# Reshaping a minibinder's interface with a YbjN domain protein

A methionine projected from a helix at the centre of the site, ringed by aromatic and aliphatic side chains from the binder. It belonged to the target, a YbjN domain-containing protein from [Ruminococcus] lactaris, of which the sequence below may be a single domain. The binder was a helical miniprotein of 63 residues.

Target sequence: MANMTAKMVSAYLTADDFQHTLLGEEEDVIETGMGGLDNIDHLGLYLFFDEDGNYVHIRTKEYVKIPENLKEKIYPVINELNLNFRWCTFVINTDNELIVKMDAILDMDTCGEECKELIYRTVGICDEAYPTIMKALWA

Starting binder: MEAYIERLLRRLAENAKRGSEASLEALAELVEVFKEESERNPYSEDFEELLEELEAYLNEVFQ

That methionine, Met8, shared a helical surface of the target with Met4, Lys7, Ala11, Tyr12, Thr14, Ala15 and Asp16. The binder's first two helices lay against this surface, while its N-terminal end reached a second target patch running from Met108 to Glu113.

All structures and binding outcomes here were predicted by computer, and none was measured. Each variant was built on the incumbent, the best design up to that point, and compared with it.

## L12G

Binder Leu12, in the first helix, rested against target Ala15. Swapping it for glycine made predicted affinity fall sharply, and no reliable bound arrangement emerged. Glycine removes the nonpolar side chain and tends to loosen helices, so either effect could have contributed.

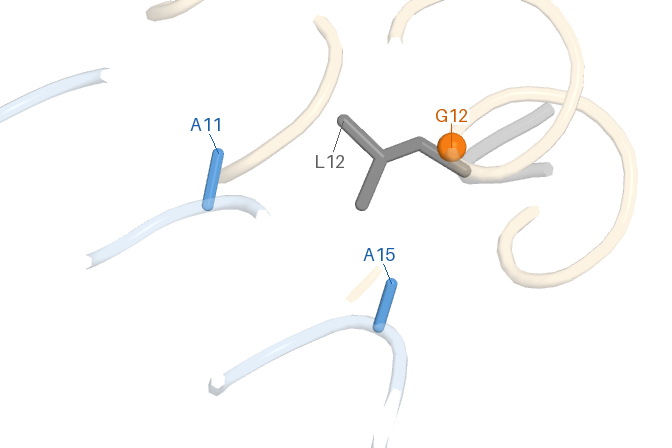
L12G overlaid on the incumbent's pose, with the old side chain in gray, the new residue in orange and target Ala11 and Ala15 in blue. Here and below, any dashes link polar atoms that lie close in one sampled model; the text follows the consensus of the predictions, so the two can differ.

## L12I

The same leucine, lying on target Ala15, was next replaced by its isomer isoleucine. This variant was expected to be a much weaker binder and could not be placed with confidence. Hydrophobicity alone was apparently insufficient: isoleucine branches close to the backbone, which may have spoiled the fit.

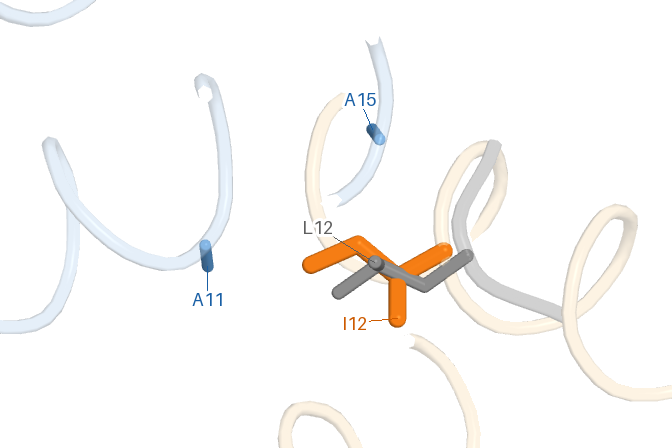
L12I beside target Ala11 and Ala15.

## L12R

Arginine then took the place of Leu12 opposite target Ala15. The swap was predicted to be severely damaging, and the binder's position became uncertain. A long, charged side chain probably had little chance of staying solvated against this nonpolar spot.

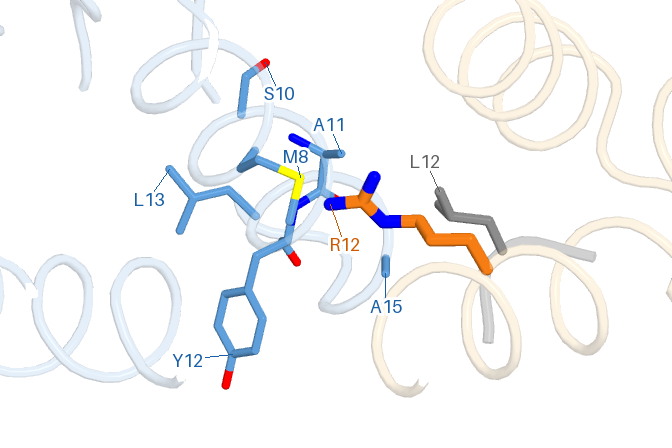
L12R overlaid on the incumbent's pose, near target Met8, Ala11, Tyr12 and Ala15.

## N15M and E37L

Binder Asn15, which hydrogen-bonded to the backbone of target Ala15, became methionine. Glu37, a second-helix residue with no steady target partner, became leucine. Predicted affinity fell, and there was no dependable complex to inspect. Methionine's side chain cannot donate that hydrogen bond, a plausible cost, but the two swaps were not separated.

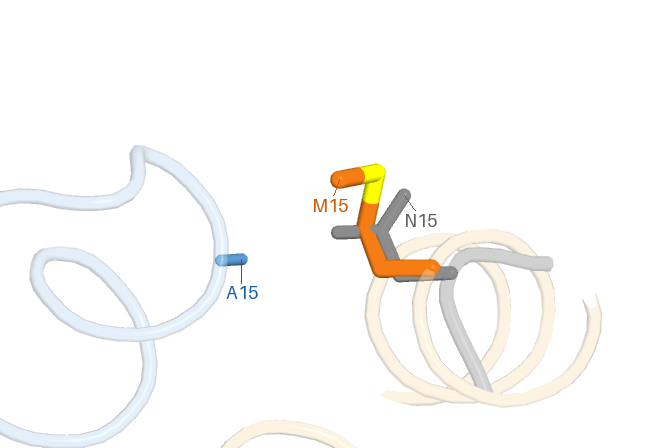
N15M beside target Ala15.

## R11N

Arg11, in the binder's first helix, lay against target Ala15, hydrogen-bonded to its backbone and formed a salt bridge with Asp16. With asparagine there, the design was expected to be a weaker binder. Its placement was unresolved, though the shorter, neutral side chain presumably could not replace arginine's reach and charge.

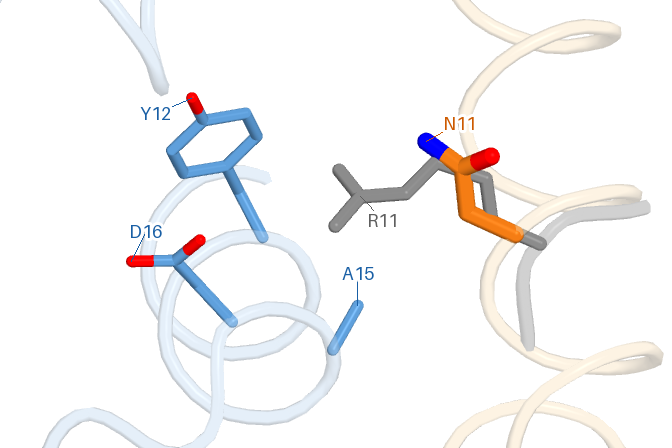
R11N with target Tyr12, Ala15 and Asp16.

## S23N

Ser23, in the binder's second helix, only grazed target Thr14 and Ala15. When it became asparagine, predicted affinity rose greatly, and this variant replaced the starting design as the incumbent.

Asn23 still only brushed the same residues, but binder Tyr4 gained packing against target Thr110 and Glu113. The swap may have subtly reseated the binder, since its local contacts did not explain so large a gain.

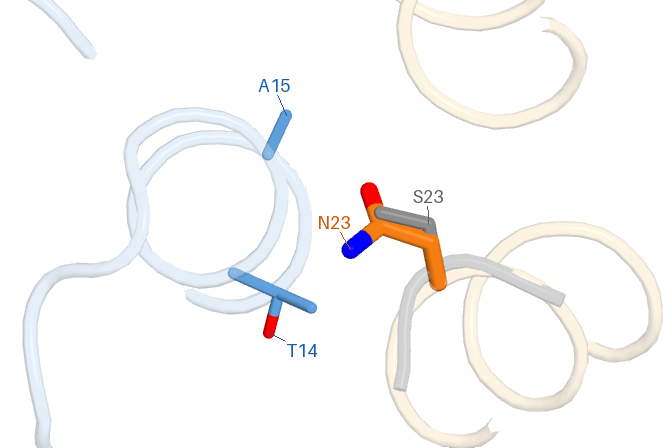
S23N beside target Thr14 and Ala15.

## V33L

Farther along the second helix, Val33 made only glancing contact with target Met4 and Lys7 in the incumbent. Changing it to leucine was predicted to be advantageous, and the swap was carried forward with S23N. Leu33 settled against Met4, suggesting that its extra length closed a gap. Leucine's greater preference for helices may also have helped.

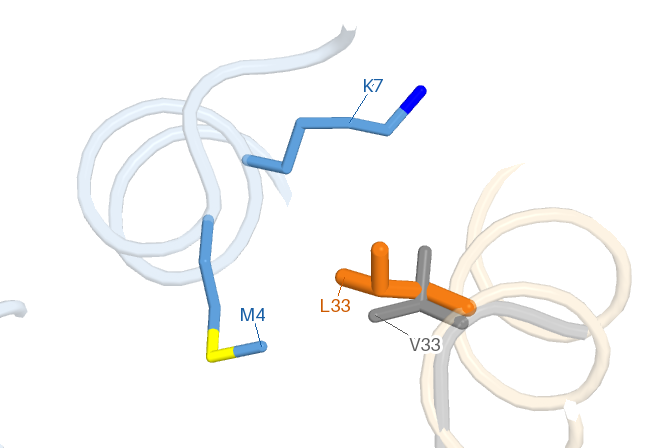
V33L with target Met4 and Lys7.

## L30E and L33D

Binder Leu30, which lay against target Lys7 and Ala11, became glutamate, while Leu33, on target Met4, became aspartate. Predicted affinity fell steeply, leaving no trustworthy pose. Although Lys7 offered a positive charge nearby, two carboxylates probably cost too much to bury on this largely nonpolar face. Their individual effects remained unknown.

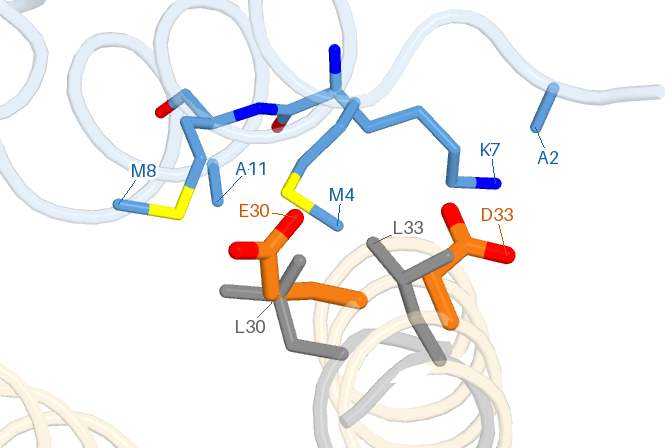
L30E and L33D overlaid on the incumbent's pose, near target Met4, Lys7, Met8 and Ala11.

## L12Y and F34W

This variant enlarged two binder residues. Leu12, now touching target Ala11 and Ala15, became tyrosine, and Phe34, against target Met4 and Met8, became tryptophan. The pair was predicted to be highly damaging, and no convincing complex formed. Either larger ring might have crowded an already close fit.

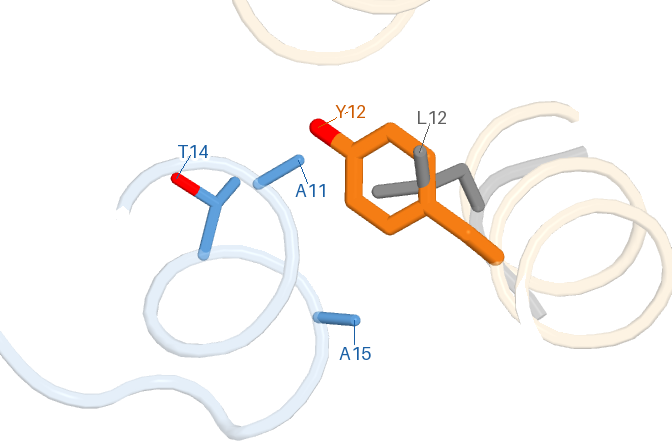
L12Y overlaid on the incumbent's pose, with target Ala11, Thr14 and Ala15.

## N15L and N23Q

Leucine replaced binder Asn15, the partner of target Ala15's backbone, and glutamine replaced Asn23, which skimmed target Thr14 and Ala15. The result was expected to be a far weaker binder.

Leu15 leaned on Ala15, while Gln23 contacted Thr14 and hydrogen-bonded to the backbones of both target residues. Elsewhere, however, binder Leu12, Leu30 and Leu33 lost their packing on target Ala11, Lys7 and Met4, respectively. New contacts at one end may have pulled the rest of the interface out of register.

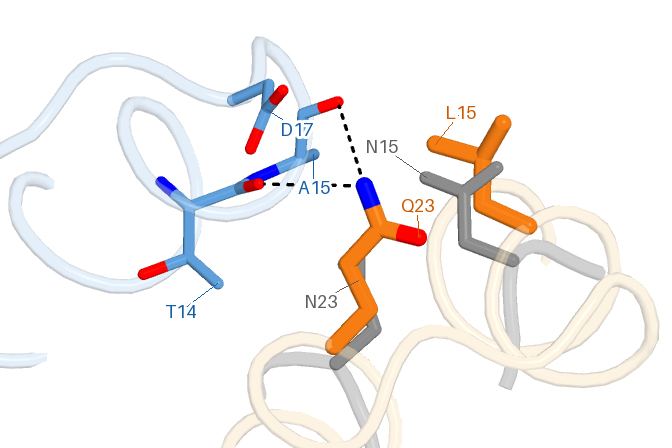
N23Q and N15L near target Thr14, Ala15 and Asp17.

## N59D

Asn59 sat in the binder's third helix, without a lasting target contact. Aspartate was predicted to be tolerated there, leaving the outlook about the same and the incumbent in place. Asp59 did not engage the target either, which probably explained why the added charge mattered little.

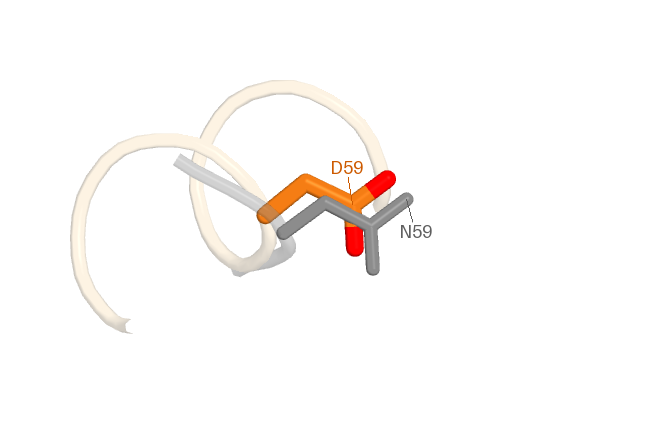
N59D, with no target residue close enough to be drawn.

## R11T and A22H

Binder Arg11, resting on target Ala15 and paired with Asp16, became threonine. Ala22, a second-helix residue just reaching target Thr14, became histidine. Together they made predicted affinity fall.

Thr11 had no salt bridge and scarcely met Ala15, and His22 still only grazed Thr14. Binder Leu33 picked up target Lys7, but Leu12 lost target Ala11 and Asn15 lost its hydrogen bond. Given R11N, removing the arginine was a likely cause, although the histidine could have contributed.

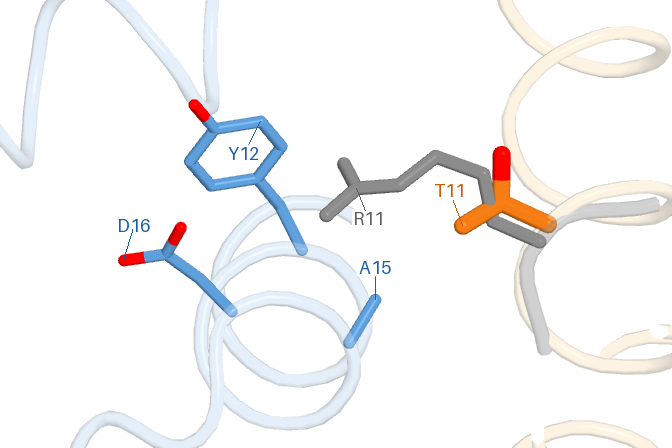
R11T with target Tyr12, Ala15 and Asp16.

## I5V and E29D

Two binder side chains were each trimmed by a carbon. Ile5, in the first helix against target Met8, became valine. Glu29, in the second, lay along target Lys7 in a salt bridge and became aspartate. Predicted affinity rose, and both swaps entered the incumbent.

Val5 kept its contact with Met8, whereas Asp29 hardly reached Lys7. Binder Leu33 now packed against that lysine, while Leu30 drew away from it and from target Ala11. These contacts did not clearly explain the gain, and neither swap could be credited alone, but the salt bridge appeared dispensable.

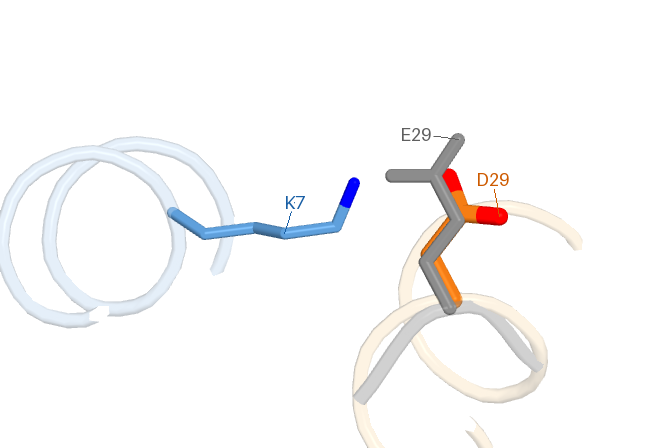
E29D beside target Lys7.

## Y4R

Tyr4, in the binder's first helix, spanned both target patches. It nestled against Met8, Asp109, Thr110 and Glu113, and hydrogen-bonded to Glu113 and the backbone of Gly112. Replacing it with arginine was predicted to be damaging.

Arg4 stayed against Asp109, Thr110 and Glu113, forming a salt bridge with the last, but lost Met8 and Gly112. Among other shifts, binder Asp29 paired with target Lys7 and binder Glu37 left target Met4. The new charge pairs apparently did not make up for the tyrosine's ring and hydroxyl.

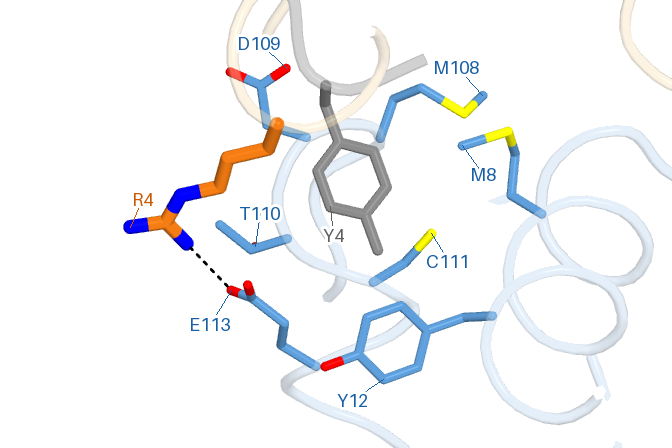
Y4R among target residues including Met8, Asp109, Thr110 and Glu113.

## N23S and L33M

Binder Asn23, by now seated against target Thr14, reverted to serine, and Leu33, on target Met4 and Lys7, became methionine. This variant was expected to be a weaker binder.

Ser23 only brushed Thr14 and Ala15, while Met33 kept both of leucine's partners. Target Ala11 lost binder Leu12 and gained Ala26 and Leu30. The decline fitted the earlier benefit of S23N, though the more flexible methionine may have shared responsibility.

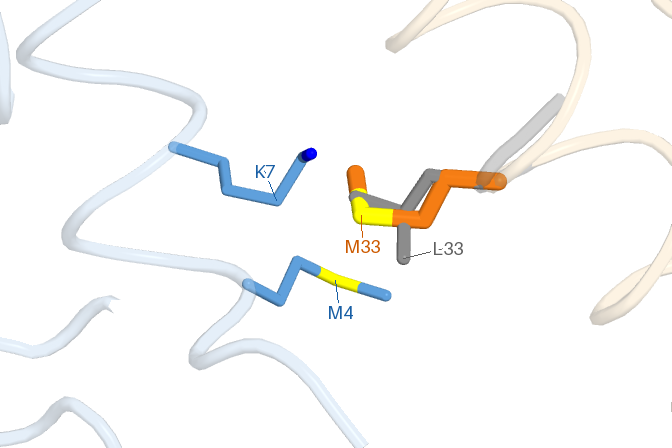
L33M with target Met4 and Lys7.

## E14A

Glu14, in the binder's first helix, had no persistent contact with the target and was swapped for alanine. Predicted affinity was essentially unchanged, so the incumbent stayed. Ala14 likewise found no partner, consistent with a position outside the interface.

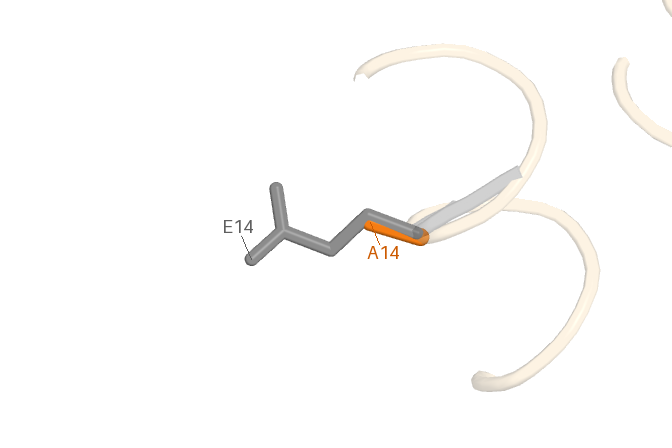
E14A, with no target residue near enough to be shown.

## The resulting design: I5V, S23N, E29D and V33L

The best design overall carried these four swaps. It had a confidently modelled interface and was expected to be a much stronger binder than the starting sequence.

Final binder: MEAYVERLLRRLAENAKRGSEANLEALADLVELFKEESERNPYSEDFEELLEELEAYLNEVFQ

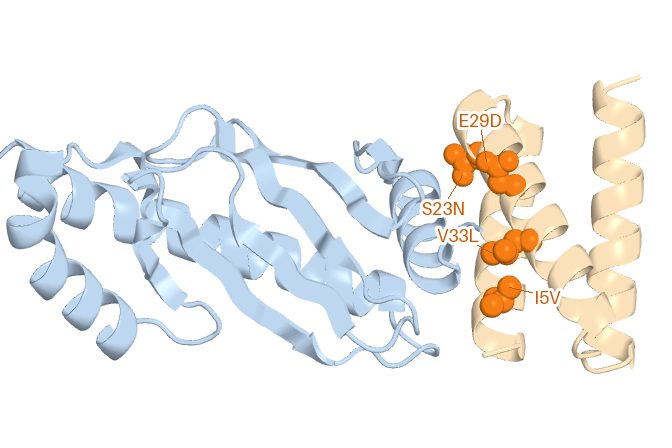
The whole final complex, with the target in pale blue, the binder in pale orange and the side chains changed by I5V, S23N, E29D and V33L as orange spheres.

## What this target wants from a binder

The predictions favored a closely fitted nonpolar face. Binder Val5, Leu8, Leu30 and Phe34 gathered around target Met8, and leucine at binder position 33 reached target Met4 better than valine had. Opposite target Ala11 and Ala15, Leu12 was strongly preferred to glycine, isoleucine or arginine.

At the edges, the predictions favored specific polar partners. Binder Tyr4 linked target Met8 to Gly112 and Glu113, and Arg11 supplied a long, positive side chain for target Asp16. Asparagine outperformed serine at binder position 23, beside target Thr14. Binder Asn15 held the backbone of target Ala15, although it was only ever changed alongside another residue.

The predictions disfavored shortening Arg11, placing acids at both 30 and 33, enlarging 12 and 34 together, and combining Leu15 with Gln23. Swaps at binder positions 14 and 59 made little difference. Added salt bridges or hydrogen bonds did not raise predicted affinity in the variants that gave up nonpolar packing along the way.